The target is pyridoxal phosphate homeostasis protein from Myxococcota.

Target sequence: MLIGVSKRQPIAAIRELAAAGLDAFGENYAQEFRDKRAALADLPALAWHFIGALQSNKVKLVVGDALIHTVDRARLIDAIERRAAQRSCTQEVLIEVQLAPEERKAGVAPDELPALLDHLAGCEHVVCTGLMTIPPVASELETRRYFASLRTLRDRLAASARRNVDLRHLSMGMSADFELAILEGATHVRVGTALFGPRPG

Starting minibinder sequence: REETLEELKQKHAEAKKEAKEVLKGNPELLEDALELSDGGAATIEYLEEKKPSKEMYEENLKSLRVFLYLIKIYIKKAQ

In silico complex, binder last:
Amino acid sequence: MLIGVSKRQPIAAIRELAAAGLDAFGENYAQEFRDKRAALADLPALAWHFIGALQSNKVKLVVGDALIHTVDRARLIDAIERRAAQRSCTQEVLIEVQLAPEERKAGVAPDELPALLDHLAGCEHVVCTGLMTIPPVASELETRRYFASLRTLRDRLAASARRNVDLRHLSMGMSADFELAILEGATHVRVGTALFGPRPG
Amino acid sequence: REETLEELKQKHAEAKKEAKEVLKGNPELLEDALELSDGGAATIEYLEEKKPSKEMYEENLKSLRVFLYLIKIYIKKAQ
């Protein structure tokens, strides 16, 4: 799935890409997402993805309305669970994995991931369908190795059945490296500049 | 009737060639079109090499069609 990274893009640009056949868009900021979803309610076939950091007090702006890629801690899962219960919906999430801890603060460490999935398995309104990563800036070879390691981690953990966990998605690859991510089996790539063109200003 | 992978491969090669010819005088548009072309090429390689599930195959064909359409939009911007 090709996700158009639409943060700070005008509604008209989203409509243009939707007319071109792009049906998935990714937003980074909860209030901007809410406003854009409302403005594009006439296009109900659009699939929305939340791909930015999500604060627990902002879950109400996103839950029920997007696939959330950036879940990395039990407290956030609990906040999502409570909001999804209020909305009588099931919230699909991907777990963000920190593959290079010295380089990035966001994401759960791979050795802590099984415990986080066990926590999620106890929820009634949250399901995990895959993993997400943003690797550090690296060589082409190292970047492919990061993507391959997320795939290997997904495959290893998918071998153990857990309630509410169906690890099939790999959200990895952005403007600089999405072709490498495709080659390594990404199911979701998050592309901005090439899809929307040069930014004004 | 949806296009086959072989038909889309032919369209990709033609779109890449046309982008290089039409956009050679506009390096920003050319860079973006070639990036989309590289995404298309990676998609084609994945589909041929990995033989993914039917769902993954169809999702990647959809992405390839979007890449091709957008390359054509970049070409039109220069004309």

Every structure and outcome here is a prediction, with no experimental measurement behind it.

## Variant 1: E28V

Q: Binder E28, in helix 2, makes no lasting contact with the target. Is E28V predicted to bind more strongly or more weakly than the starting design, our first reference?

A: Neither; it is about on par, and the reference stays. V28 finds no regular partner either, which probably explains why trading a charge for a small hydrophobic group matters so little.

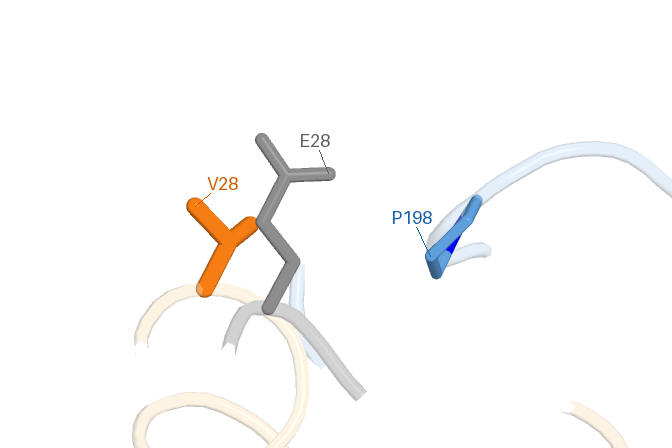
E28V with target P198, showing the old side chain in gray, the new one in orange and the target in blue. Here and below, any dashes link polar atoms that lie close in one sampled model; the discussion ignores those that don't recur across predictions.

## Variant 2: F67G

Q: Binder F67, in helix 3, rests against target L2 and F178. How does F67G alter recognition of the target?

A: Predicted recognition worsens sharply, and the binder cannot be placed reliably. Removing the ring probably leaves a hole between hydrophobic surfaces, and glycine may also loosen the helix.

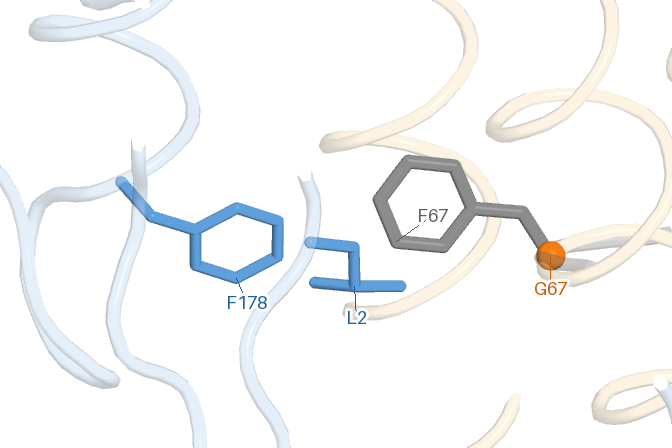
F67G laid onto the earlier design's pose, with target L2 and F178.

## Variant 3: E59Q

Q: Binder E59, in helix 3, just grazes target M1. Would one anticipate weaker binding from E59Q?

A: No, comparable binding is expected, so the reference stands. Q59 brushes M1 in the same way. Glutamine keeps the size and polarity of glutamate, suggesting that the charge itself is dispensable.

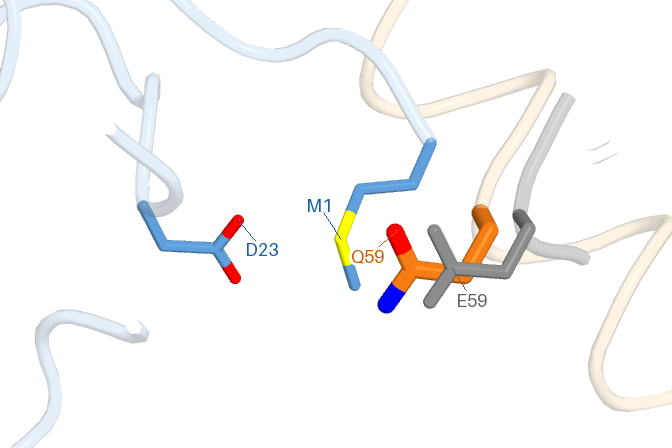
E59Q with target M1 and D23.

## Variant 4: E59M

Q: E59M replaces that same binder glutamate, at the edge of target M1, with a hydrophobic residue. Does binding improve?

A: No, predicted binding declines, and no dependable arrangement of the complex emerges. Since glutamine is tolerated, the position may prefer a polar side chain.

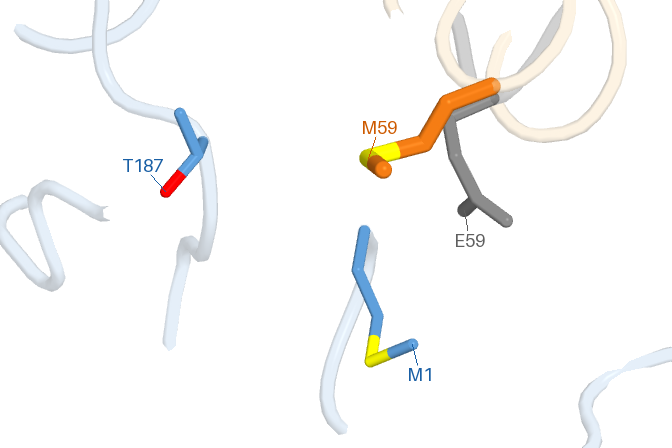
E59M with target M1 and T187.

## Variant 5: A42G

Q: Binder A42, in helix 2, nestles against E179, I182 and L183 on a target helix. Does A42G leave affinity intact?

A: No, predicted affinity drops steeply, and the binder's placement becomes uncertain. Alanine's methyl group probably both fills a small hollow and steadies the binder helix.

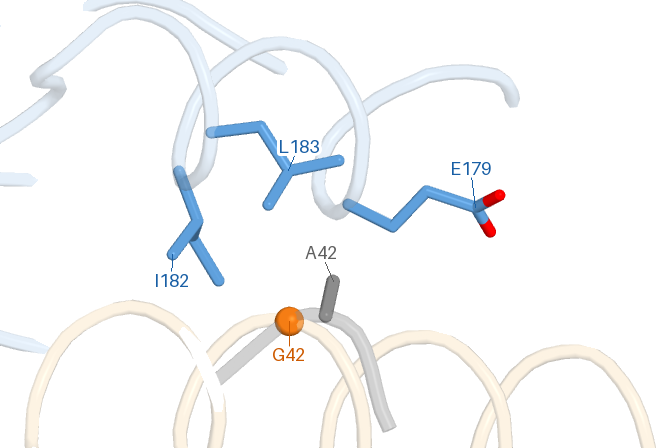
A42G with target E179, I182 and L183.

## Variant 6: E35S+F67W

Q: Binder E35, in helix 2, lies against target F178 and A194, while binder F67 meets target L2 and F178. How does E35S+F67W compare with the reference?

A: It is predicted to underperform. S35 only skims target F178, E179 and A194. W67 keeps the old partners and adds target I182, but binder V66 loses target L2, and binder L70 loses target L17 and L195. The larger ring may prop helix 3 away, though the two mutations cannot be judged separately.

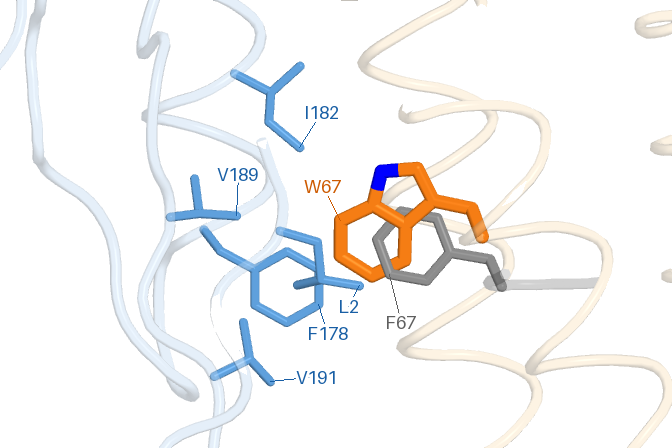
F67W with target L2, F178, I182, V189 and V191.

## Variant 7: K62G

Q: Binder K62, in helix 3, forms a salt bridge with D23 in a target loop. Is K62G a stronger or weaker binder than the reference?

A: Far weaker, by prediction, with no trustworthy model of the complex. Glycine cannot form the salt bridge, and its flexibility within a helix may add to the cost.

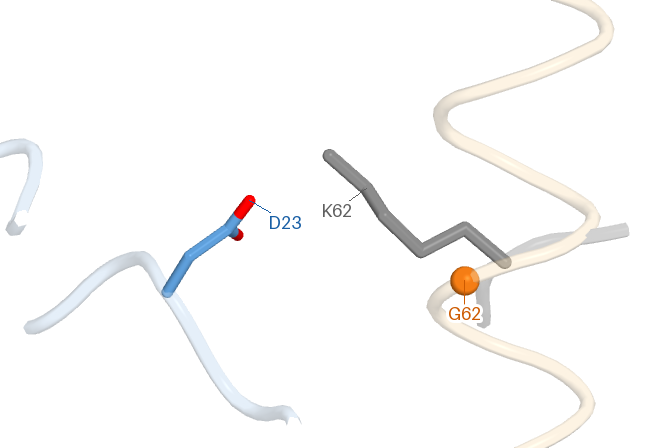
K62G with target D23.

## Variant 8: L29W+L70A

Q: Binder L29, in helix 2, has no consistent target partner, while L70, in helix 3, touches target L17 and L195. How does L29W+L70A alter recognition?

A: Predicted recognition improves, and this variant becomes the reference. W29 reaches target P198, while A70 keeps only L195. Binder D32 and L36 gain contacts with target A194 and L195, respectively, and binder E59 now lies near the similarly charged target D23.

Aromatic rings pack well against proline, and the smaller residue at position 70 may let the helices settle differently. Either mutation, or both, could account for the gain.

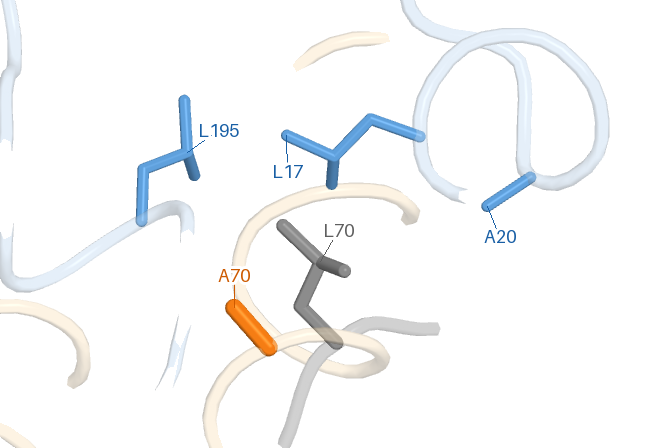
L70A with target L17, A20 and L195.

## Variant 9: S63F

Q: Binder S63, in helix 3, sits against L2 on a target strand. Would one anticipate weaker binding from S63F?

A: Yes, much weaker binding is expected. F63 touches target M1, L2 and I182, while binder D38 no longer leans on target E179. Although the ring reaches more partners, it probably crowds a space suited to a small residue.

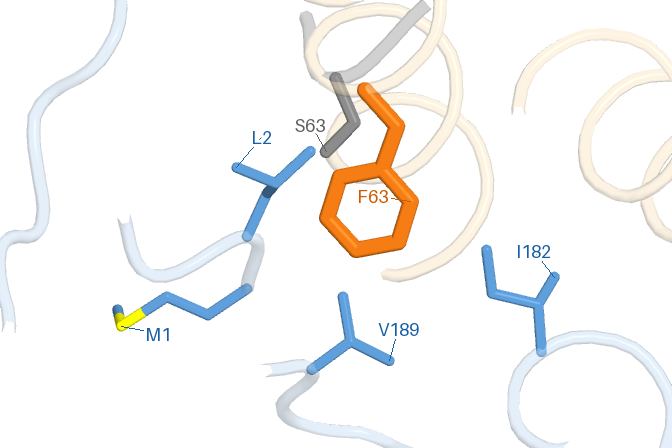
S63F with target M1, L2, I182 and V189.

## Variant 10: Y74T

Q: Binder Y74, in helix 3, hydrogen-bonds to the backbone of target A194 and G197 and lies against G197 and P198. Does Y74T improve binding?

A: No, predicted binding declines. T74 scarcely reaches A194, and binder Y69 and A70 lose target L17 and L195, respectively. Binder K77 gains a salt bridge with target E16, and binder E59 moves away from target D23, but these changes do not compensate. Threonine's hydroxyl probably sits on too short a side chain to replace tyrosine's.

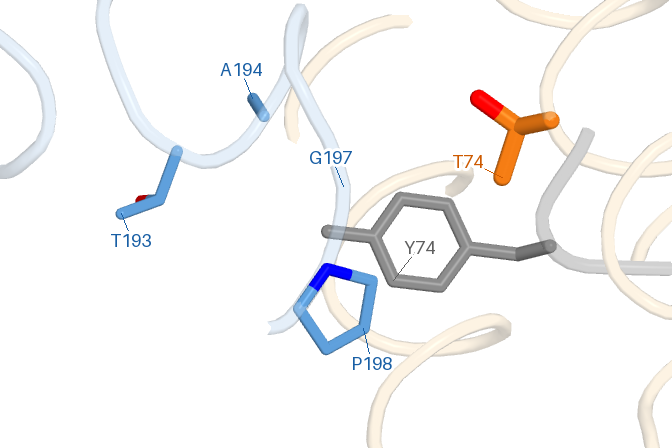
Y74T with target T193, A194, G197 and P198.

## Variant 11: F67W+K77L

Q: On binder helix 3, F67 contacts target L2 and F178, and K77 contacts target P198. Does F67W+K77L leave affinity intact?

A: No, computed affinity drops. W67 adds target V191 and L195, and L77 keeps P198, but binder A42 loses target L183. Both variants containing W67 fare worse, hinting at excess bulk, although neither tests it alone.

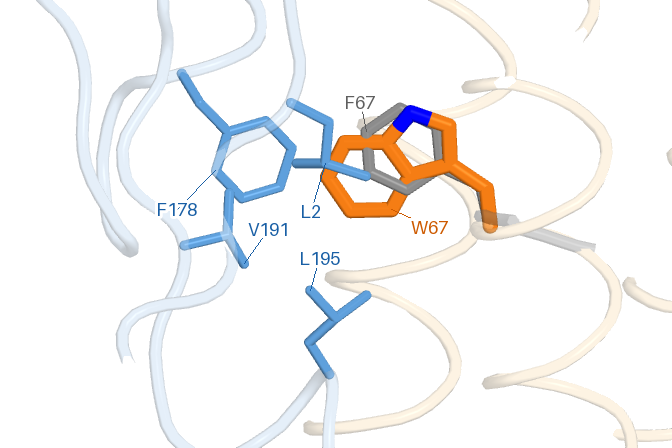
F67W with target L2, F178, V191 and L195.

## Variant 12: D38K

Q: Binder D38, in helix 2, touches target E179, placing two negative charges close together. How does D38K compare with the reference?

A: It is predicted to do better and becomes the reference, retaining L29W+L70A. K38 still lies against E179. No salt bridge is evident, so relief of charge repulsion is the likely explanation.

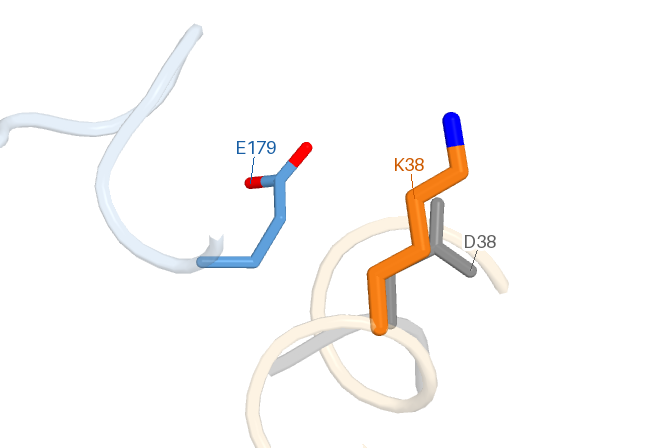
D38K with target E179.

## Variant 13: E59W

Q: Binder E59 now rests on target M1, near the negative charge of target D23. Is E59W a stronger or weaker binder?

A: It is predicted to be weaker. W59 keeps the M1 contact, but binder K62 loses its contact with target G21. As with methionine, a hydrophobic residue seems unsuitable here, even though it removes a possible repulsion.

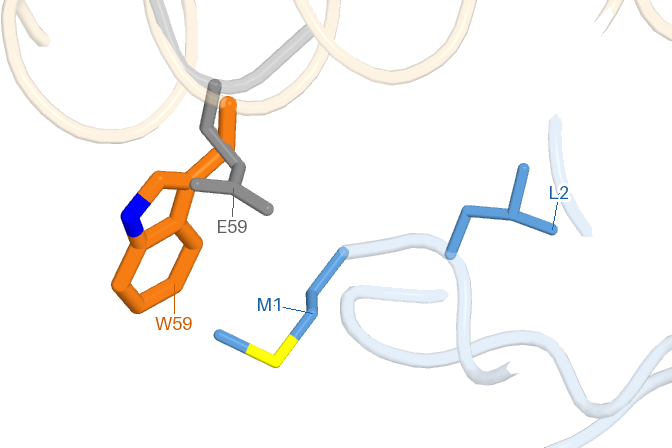
E59W with target M1 and L2.

## Variant 14: G39Y

Q: Binder G39, in helix 2, makes only glancing contact with target F178, E179 and I182. How does G39Y alter recognition?

A: Predicted recognition is essentially unchanged, and the mutation is not kept. Y39 hydrogen-bonds to target S175, including its backbone, and lies against S175, F178 and V191. Binder A42 gains target F178, and binder F67 gains target L195. However, binder E35 loses target S175 and F178, and binder K38 loses target E179, so gains and losses may cancel.

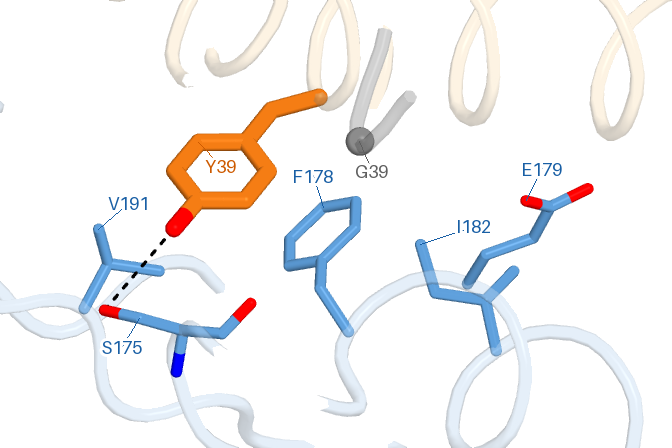
G39Y with target S175, F178, E179, I182 and V191.

## Variant 15: A42I+E59P

Q: Binder A42 fits against target E179, I182 and L183, while binder E59 sits by target M1 and D23. Would one anticipate weaker binding from A42I+E59P?

A: Yes, far weaker binding is expected, and no convincing bound arrangement appears. Isoleucine may overfill alanine's space, and proline may distort helix 3. Either could be responsible.

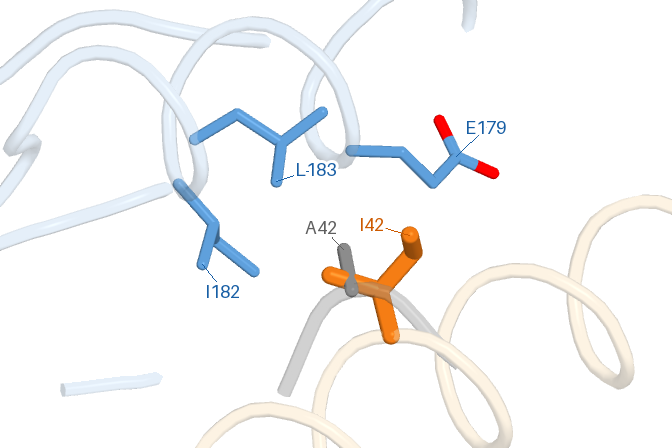
A42I with target E179, I182 and L183.

## Variant 16: W29M+K62R

Q: Binder W29 lies on target P198, while binder K62 touches target G21 and forms a salt bridge with target D23. Does W29M+K62R improve binding?

A: No, modelled binding declines. M29 has no stable target contact. R62 preserves the salt bridge but not the packing against G21 and D23, and binder Y69 loses target L17. Lost packing at either mutated site could explain the result.

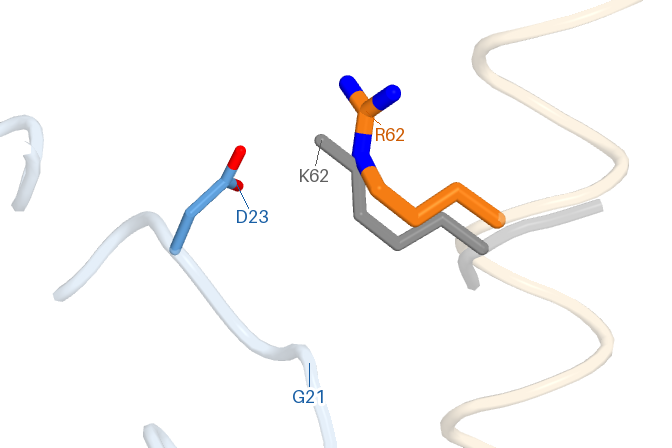
K62R with target G21 and D23.

## Variant 17: F67L

Q: Binder F67 still sits against target L2 and F178. Does F67L leave affinity intact?

A: Predicted affinity actually increases, and F67L joins the reference. L67 keeps both partners, while binder E35 loses target S175 and F178. These contacts alone do not explain the gain. Leucine may simply fit better while supplying the hydrophobic surface that glycine lacks.

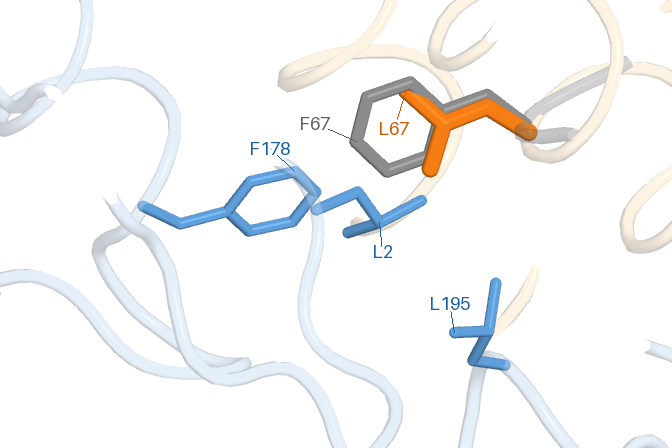
F67L with target L2, F178 and L195.

## Variant 18: Y69I

Q: Binder Y69, in helix 3, lies across L17 and A20 on a target helix. How does Y69I compare with the reference?

A: It is predicted to underperform. I69 retains A20 but loses L17, and binder Y74 loses its packing against target A194. The shorter, branched side chain probably cannot cover the same surface.

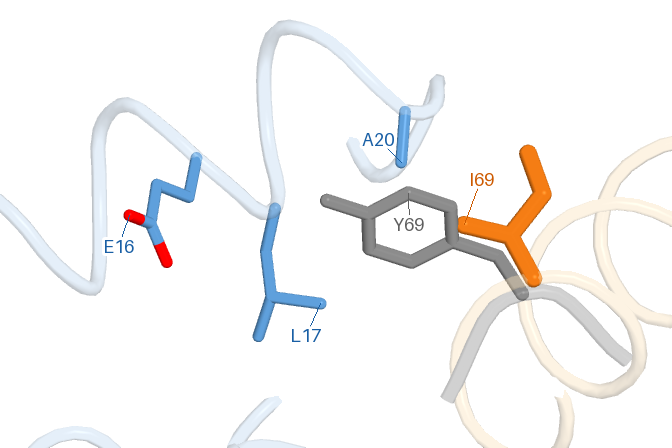
Y69I with target E16, L17 and A20.

## What the predictions favor

The best design carries L29W+D38K+F67L+L70A. It is predicted to be far better than the start, and its interface is modelled with confidence.

Final sequence: REETLEELKQKHAEAKKEAKEVLKGNPEWLEDALELSKGGAATIEYLEEKKPSKEMYEENLKSLRVLLYAIKIYIKKAQ

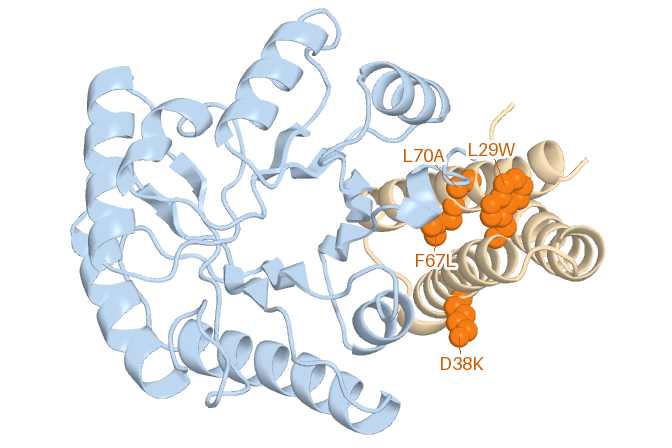
The final complex, with the target in pale blue, the binder in pale orange and side chains that differ from the start as orange spheres.

Binder helices 2 and 3 carry the interface. At its hydrophobic center, the predictions favor moderate size: leucine at binder position 67 against target L2 and F178, alanine at 42 against target E179, I182 and L183, and a small residue such as serine at 63.

Around this center, they favor aromatic reach. Binder Y74 hydrogen-bonds to the backbone of target A194 and covers the loop at G197 and P198, while binder Y69 spans target L17 and A20. Binder W29 and A70, touching target P198 and L195, respectively, are favored as a pair.

Among the polar positions, the predictions favor lysine at binder 62 for its salt bridge with target D23, lysine over aspartate at 38 beside target E179, and glutamate or glutamine at 59. They disfavor glycine at binder positions 42, 62 and 67, a bulky ring at 63, hydrophobic replacements at 59, and shorter, branched residues at 69 and 74. Tryptophan at 67, isoleucine at 42 and proline at 59 also look risky, though each appears only alongside another mutation.